User: The target is bacterial methionine--tRNA ligase, or possibly one domain of it: MAADETQVDISEFARLDLRTGTVLEAAAVEGSDKLVVMKIDIGGEVRQIVASIRASYAPESLAGKKTVVLANLKKALIRGVESHGMILAAGSPEGIVLLRPESDIDSGVRIR

The starting design is a 78-residue minibinder: QNAYSELVKRLKEYAKKNGLPALREVLSSKEKLKAFAKEQGFSDEDINSAIAFGELIDGSPDFEFAEDIFEDIEKELQ

A model of the two together, with the target as the first chain:
Amino acid sequence: MAADETQVDISEFARLDLRTGTVLEAAAVEGSDKLVVMKIDIGGEVRQIVASIRASYAPESLAGKKTVVLANLKKALIRGVESHGMILAAGSPEGIVLLRPESDIDSGVRIR
Amino acid sequence: QNAYSELVKRLKEYAKKNGLPALREVLSSKEKLKAFAKEQGFSDEDINSAIAFGELIDGSPDFEFAEDIFEDIEKELQ
Repeated sequence: MAADETQVDISEFARLDLRTGTVLEAAAVEGSDKLVVMKIDIGGEVRQIVASIRASYAPESLAGKKTVVLANLKKALIRGVESHGMILAAGSPEGIVLLRPESDIDSGVRIR
Repeated sequence: QNAYSELVKRLKEYAKKNGLPALREVLSSKEKLKAFAKEQGFSDEDINSAIAFGELIDGSPDFEFAEDIFEDIEKELQ
């Protein structure tokens, strides 16, 4: 049925390693109006993650922000920059808004 | 490397051999990019993964990441 193609089982969700993170540093990706490269603490490990958020977030404003990270995404090269993981955001015509924990929380806490 | 990165590599090779107008044609629609990837030997799963990755990580749901790919390759071939 067509509805089954859009539904997921809880076991599929459980395969996603979603964690809290903290941005340690960020910079614009050279040659891109859209991309920011970040070092993100995901609990005992620091990940380099590239995201298309520059239109809504100046790179210098990102350090210290709490984030939600998909940690078990395969590595990618994005405009020649290695990215390992994905930072979660909500997008609209008005801009991009990063997802964050509602309250202060340590880095590397599993999201469920 | 993921399927997106591998697809971009094949697009660079294609552009070096066939020129930027040919690359523009391949990147002109999602359907044409998928057809290119299939001809390059990508599985349907990898094609869908590459497209999904481009749309999500590049922040555009509407195939706009294709223009970013074109611009990057154009710049690299300068």

Where do they meet?

Advisor: Mainly along target residues Lys75 to Arg79, a strand and its flanking loops. Binder Asn2 and Ser5 hydrogen-bond to that backbone, Phe53 and Ile57 cover target Ile78, and Asp68 and Asp72 pair with target Arg79. All structures and binding outcomes here come from computation, not experiment.

User: Binder Gln1 grazes target Lys75 to Leu77, and Ser5 hydrogen-bonds to target Leu77's backbone. What are p.Gln1Tyr and p.Ser5Trp together likely to do to binding?

Advisor: Likely diminish it. No reliable pose emerges. Tryptophan may be too bulky beside the strand, though either mutation could be responsible.

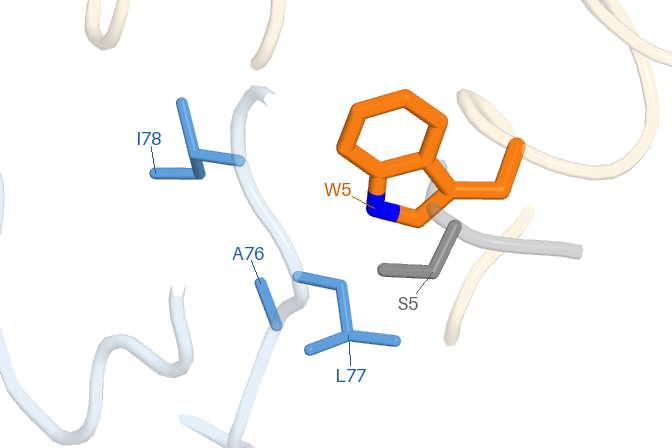
The p.Ser5Trp site near target Ala76, Leu77 and Ile78, with the old side chain gray, the new one orange and target residues blue. Throughout, dashed lines are the polar contacts of just the one model drawn; the description keeps to bonds found in a majority of the models.

User: Binder Asn2 touches target Ala76 and shares a backbone hydrogen bond with target Lys75, while Asp68 pairs with target Arg79. Evaluate p.Asn2Asp with p.Asp68Glu: better binder, worse or equivalent?

Advisor: Predicted equivalent, so the parent sequence stays. Asp2 keeps the Ala76 contact without the hydrogen bond, and Glu68 switches to target Lys34, perhaps trading one salt bridge for a comparable one.

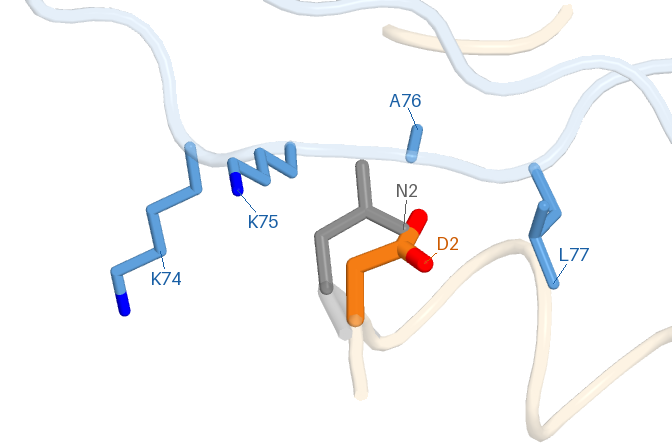
Binder p.Asn2Asp beside target Lys74 to Leu77.

User: Binder Phe53 rests on target Ala76 and Ile78. Does p.Phe53Leu, with p.Gln1Asn at the loosely touching terminus, reduce the hold on the target?

Advisor: Yes, the predicted hold is reduced, and the pose is uncertain. Leucine may cover that nonpolar patch less fully than a ring, but its effect isn't isolated.

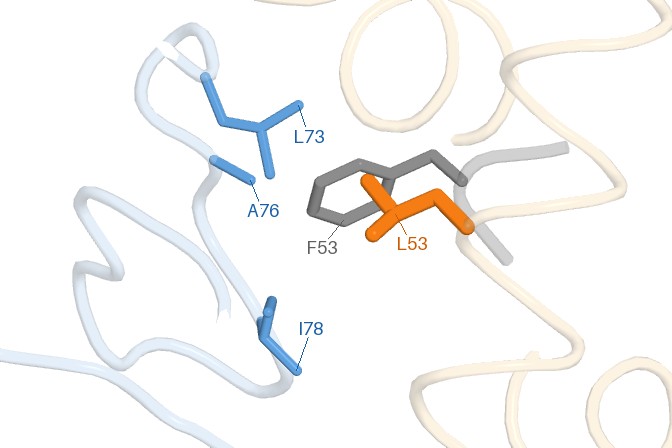
Binder p.Phe53Leu with target Leu73, Ala76 and Ile78.

User: Binder Asp72 forms a salt bridge with target Arg79. Is the interaction likely to be reinforced by p.Asp72Tyr?

Advisor: Yes, likely reinforced, and this becomes the parent sequence. Tyr72 lies against Arg79 without the salt bridge. An aromatic face plausibly suits arginine's flat, charged tip and long stem.

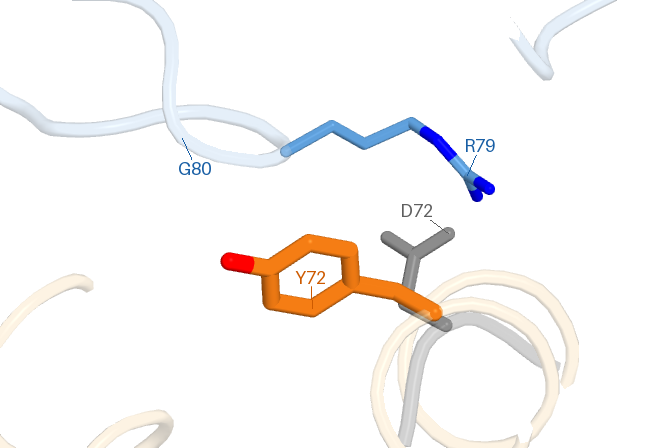
Binder p.Asp72Tyr beside target Arg79 and Gly80.

User: Binder Ser5 now both touches and hydrogen-bonds to target Leu77, and Tyr72 meets target Arg79. Verdict on p.Ser5Asn with p.Tyr72Arg?

Advisor: Strongly detrimental in the prediction, with no dependable pose. Arg72 could repel Arg79, and asparagine may not fit where serine does.

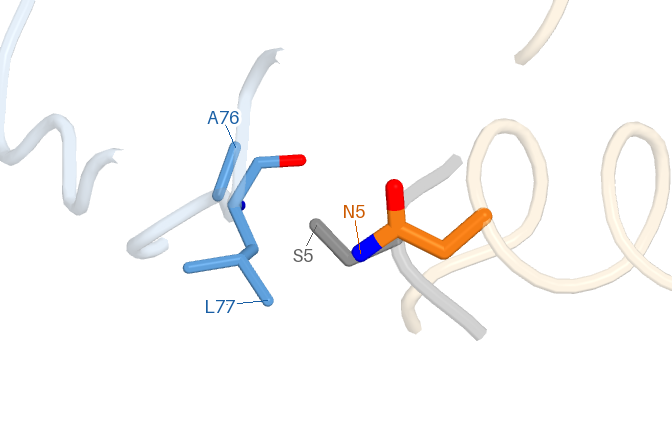
Binder p.Ser5Asn near target Ala76 and Leu77.

User: What's p.Ser5Glu, at that Leu77 contact, likely to do alongside p.Glu64Asn, where the binder has no stable contact?

Advisor: Likely diminish binding. The binder shifts, with Glu5 touching target Leu77 and Ile78 and hydrogen-bonding to Arg79's backbone. Binder Asp68 reaches target Lys34, but the parent's links from Asn2 to target Lys75, Ile57 to target Ser52 and Asp58 to Lys34 disappear. The longer side chain may push the binder out of register.

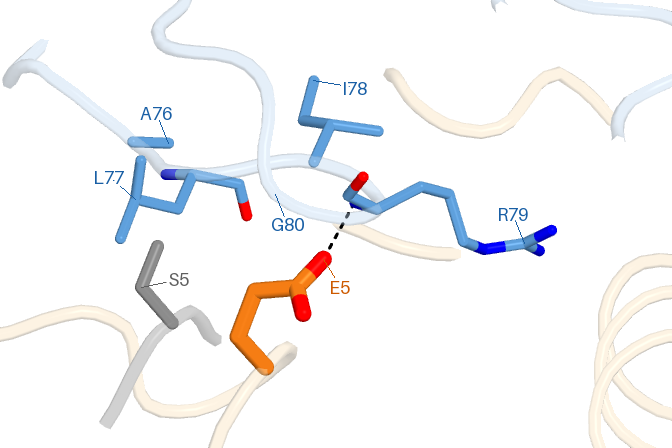
Binder p.Ser5Glu along target Ala76 to Gly80.

User: Binder Asp58 makes that salt bridge with target Lys34. Evaluate p.Asp58Ser: better, worse or equivalent?

Advisor: Equivalent, as modelled, so it isn't kept. Ser58 only brushes Lys34, suggesting the bridge contributes little.

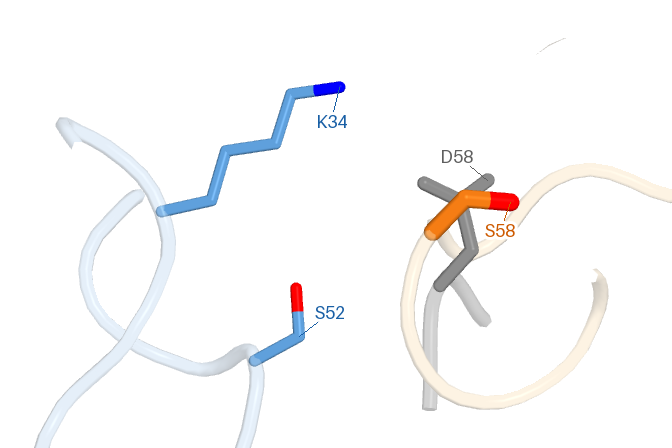
Binder p.Asp58Ser with target Lys34 and Ser52.

User: Do p.Ser5Asp and p.Tyr72Leu, at the contacts with target Leu77 and Arg79, loosen the hold?

Advisor: Yes, the predicted hold is greatly reduced, and no convincing pose remains. Aspartate may sit poorly near backbone carbonyls, and leucine lacks an aromatic face for arginine. Their effects can't be separated.

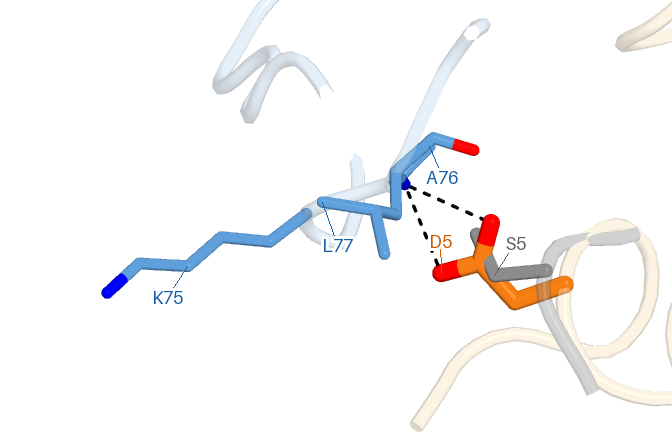
Binder p.Ser5Asp near target Lys75, Ala76 and Leu77.

User: Binder Asp58 pairs with target Lys34, while loop residue Gly59 has no lasting contact. Is the interaction likely to be reinforced by p.Asp58Phe with p.Gly59Met?

Advisor: Yes, likely reinforced, and both join the parent sequence. Phe58 settles on target Leu35, and Met59 reaches target Ala89 and Ile96. Binder Glu64 now pairs with Lys34, and Glu71 and Asp68 gain contact with target Arg79, though Ile57 loses its hydrogen bond to target Ser52. Burying more nonpolar surface probably helps, but neither mutation alone can take the credit.

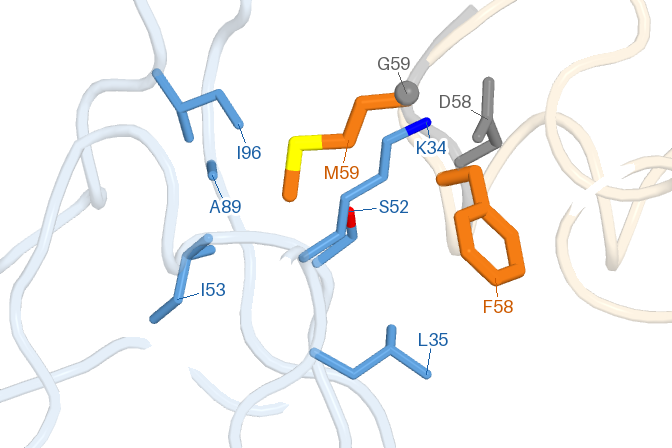
Binder p.Asp58Phe and p.Gly59Met among target Lys34, Leu35, Ala89 and Ile96.

User: Binder Asn2 meets target Lys75 and Ala76, and Tyr72 meets target Arg79. Verdict on p.Asn2Phe with p.Tyr72Asp?

Advisor: Predicted to be very detrimental. Phe2 touches Ala76 but lacks the backbone hydrogen bond, and Asp72 touches Arg79 without a salt bridge. Binder Phe58 gains target Lys34 and Ser52, while Glu64 loses Lys34. Undoing the helpful tyrosine probably explains some of the drop.

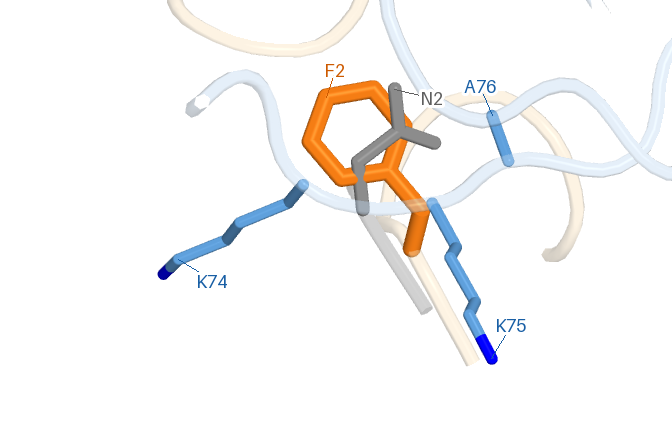
Binder p.Asn2Phe beside target Lys74, Lys75 and Ala76.

User: What are p.Ser5Glu and p.Tyr72Glu, again opposite target Leu77 and Arg79, likely to do to binding?

Advisor: Likely diminish it sharply. Glu5 preserves the Leu77 hydrogen bond and touches target Ala76, while Glu72 meets Arg79 without a salt bridge. Binder residues 57 to 59 gain contacts, but Glu64 loses target Lys34. The contacts don't explain so large a fall, though the missing ring may contribute.

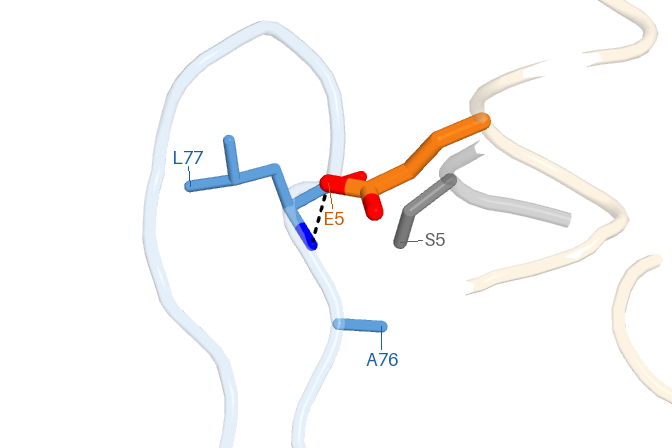
Binder p.Ser5Glu against target Ala76 and Leu77.

User: Binder Phe58 covers target Leu35, and Asp68 pairs with target Arg79. Evaluate p.Phe58Ala with p.Asp68Glu: better, worse or equivalent?

Advisor: A much worse predicted binder. Ala58 merely skims target Ser52. Glu68 keeps the Arg79 bridge and adds a backbone hydrogen bond, but binder Glu64 and Glu71 lose their bridges. Since Glu68 is tolerated in an earlier variant, uncovering Leu35 seems the likelier cause.

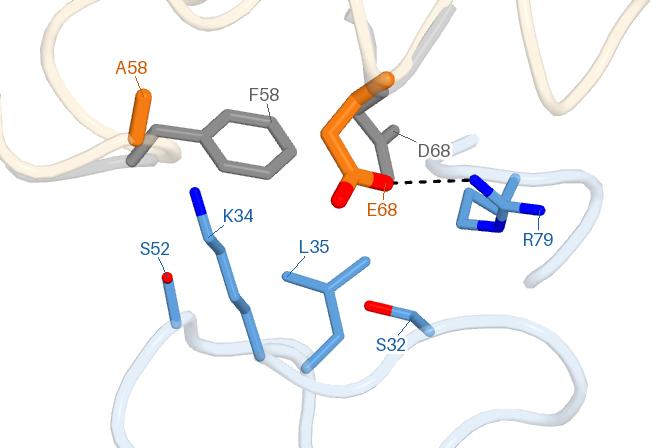
Binder p.Phe58Ala and p.Asp68Glu with target Lys34, Leu35, Ser52 and Arg79.

User: Does p.Ser5Pro with p.Asp68Gln, at the target Leu77 hydrogen bond and Arg79 salt bridge, reduce the hold?

Advisor: Yes, severely in the prediction, leaving no trustworthy pose. Proline has no hydroxyl and may distort the first helix, while glutamine removes a charge. Either could matter.

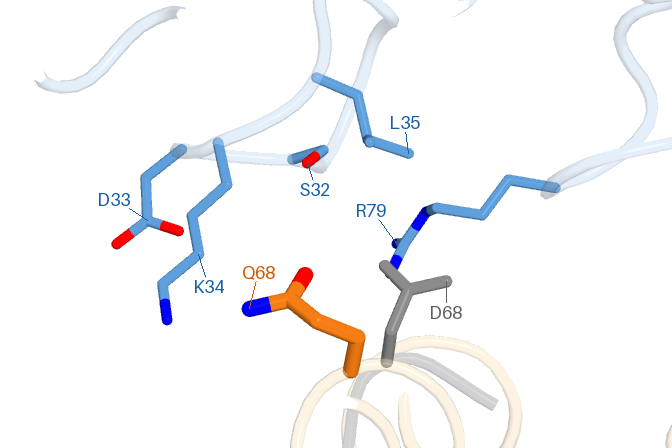
Binder p.Asp68Gln near target Lys34, Leu35 and Arg79.

User: Binder Ile57 touches target Ile78. Is the interaction likely to be reinforced by p.Ile57Phe, again with p.Asp68Gln at the Arg79 bridge?

Advisor: No, likely left as is, and the parent sequence stands. Phe57 spreads over target Leu35, Val50, Ala51, Ile78 and Met86, and Gln68 turns to target Lys34. Binder Phe58 loses Leu35, and Glu64 and Glu71 lose their bridges, so gains and losses may cancel. This also makes proline the stronger suspect in the previous variant.

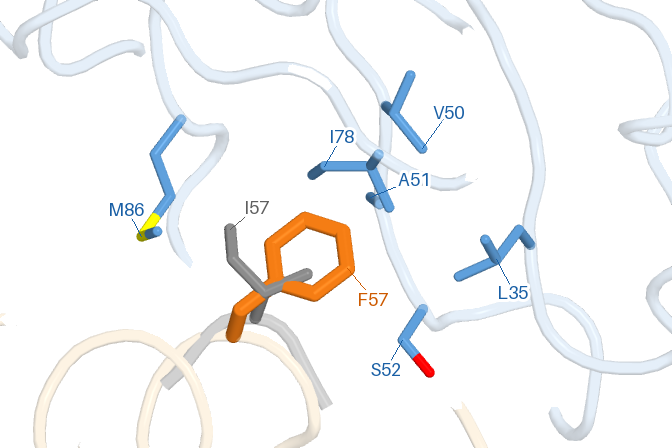
Binder p.Ile57Phe among target Leu35, Val50, Ala51, Ile78 and Met86.

User: Verdict on p.Phe58Trp, where the binder's ring rests on target Leu35?

Advisor: Predicted neutral, so phenylalanine stays. Trp58 touches both Leu35 and target Lys34. The larger ring apparently fits but adds little.

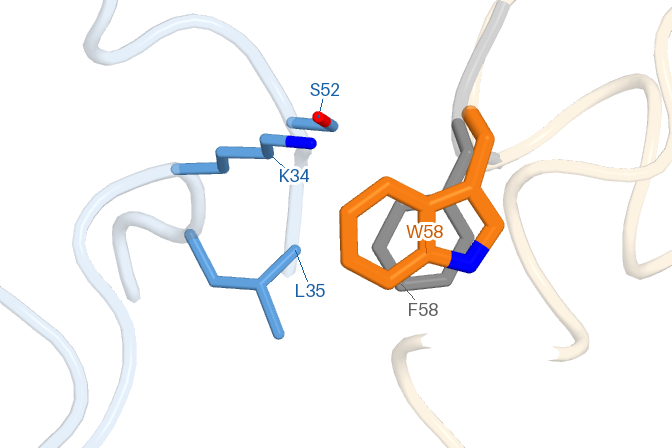
Binder p.Phe58Trp beside target Lys34, Leu35 and Ser52.

User: Binder Asn2 and Ser5 hydrogen-bond to the backbone of target Lys75 and Leu77. What are p.Asn2His and p.Ser5Phe likely to do?

Advisor: Likely diminish binding greatly. The pose moves, His2 loses steady contact, and Phe5 lands on target Ile78. Binder Phe58 gains target Ser52, while Asp68 packs less against target Arg79. Losing both hydrogen bonds plausibly unseats this end of the binder.

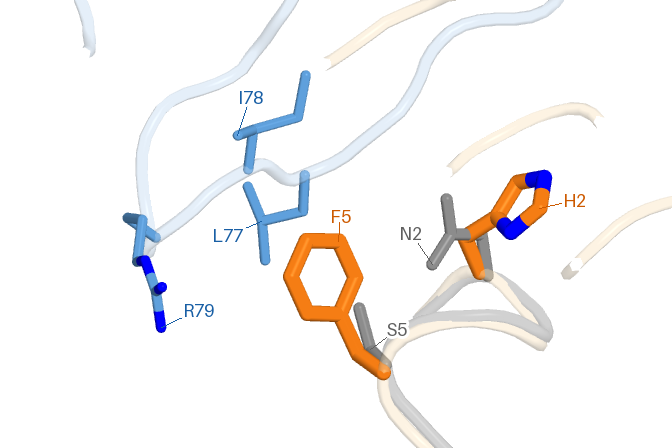
Binder p.Asn2His and p.Ser5Phe with target Leu77, Ile78 and Arg79, the old binder overlaid on the new pose.

User: Binder Ile57 contacts target Ile78, while Glu67 has no consistent partner. Evaluate p.Ile57Leu with p.Glu67Leu: better, worse or equivalent?

Advisor: A better predicted binder, and both are kept. Leu57 stays on Ile78 and restores the backbone hydrogen bond to target Ser52. Binder Leu56 gains target Met86 and Phe58 gains target Lys34, though Asp68 packs less on target Arg79. Leucine's shape may seat the helix better. Leu67 makes no steady contact but could help indirectly, so the credit remains unresolved.

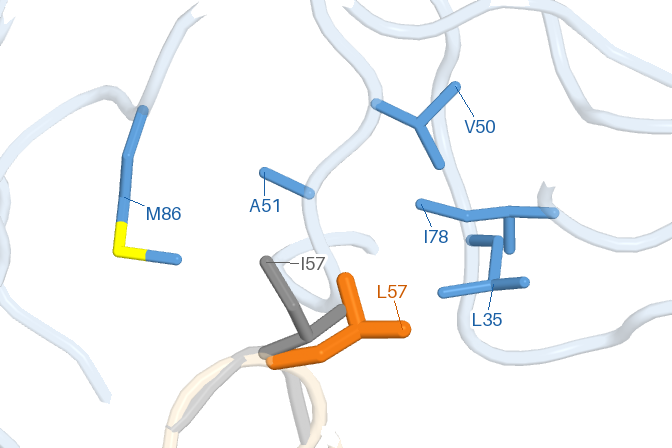
Binder p.Ile57Leu among target Leu35, Val50, Ala51, Ile78 and Met86.

User: Which design comes out best overall?

Advisor: That last variant, carrying p.Ile57Leu, p.Asp58Phe, p.Gly59Met, p.Glu67Leu and p.Asp72Tyr. Its interface is modelled with confidence, and it is predicted to bind far better than the start.

Its sequence is: QNAYSELVKRLKEYAKKNGLPALREVLSSKEKLKAFAKEQGFSDEDINSAIAFGELLFMSPDFEFALDIFEYIEKELQ

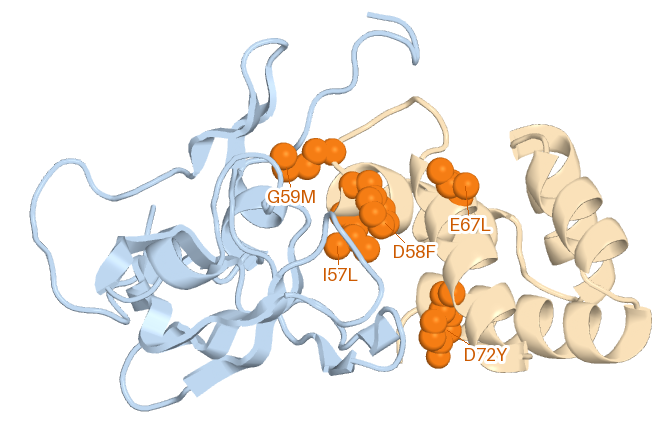
The final complex, with the target pale blue, the binder pale orange and the mutated side chains as orange spheres.

User: What does this target want from a binder?

Advisor: The predictions favor a nonpolar core, with binder Phe53, Leu56 and Leu57 over target Ala76, Ile78 and Met86, an aromatic at 58 on target Leu35, and Met59 on target Ala89 and Ile96. Target Arg79 is best served by binder Tyr72, supported by acidic Asp68 and Glu71, while binder Glu64 pairs with target Lys34. Along the target's backbone at Lys75 and Leu77, the models favor binder Asn2 and a small hydroxyl-bearing Ser5.

They argue against replacing binder Ser5 or Tyr72, or shrinking Phe53 or Phe58, although those setbacks all involve paired mutations. Extra bulk at 57 or 58 brings no predicted gain, and individual salt bridges often appear expendable.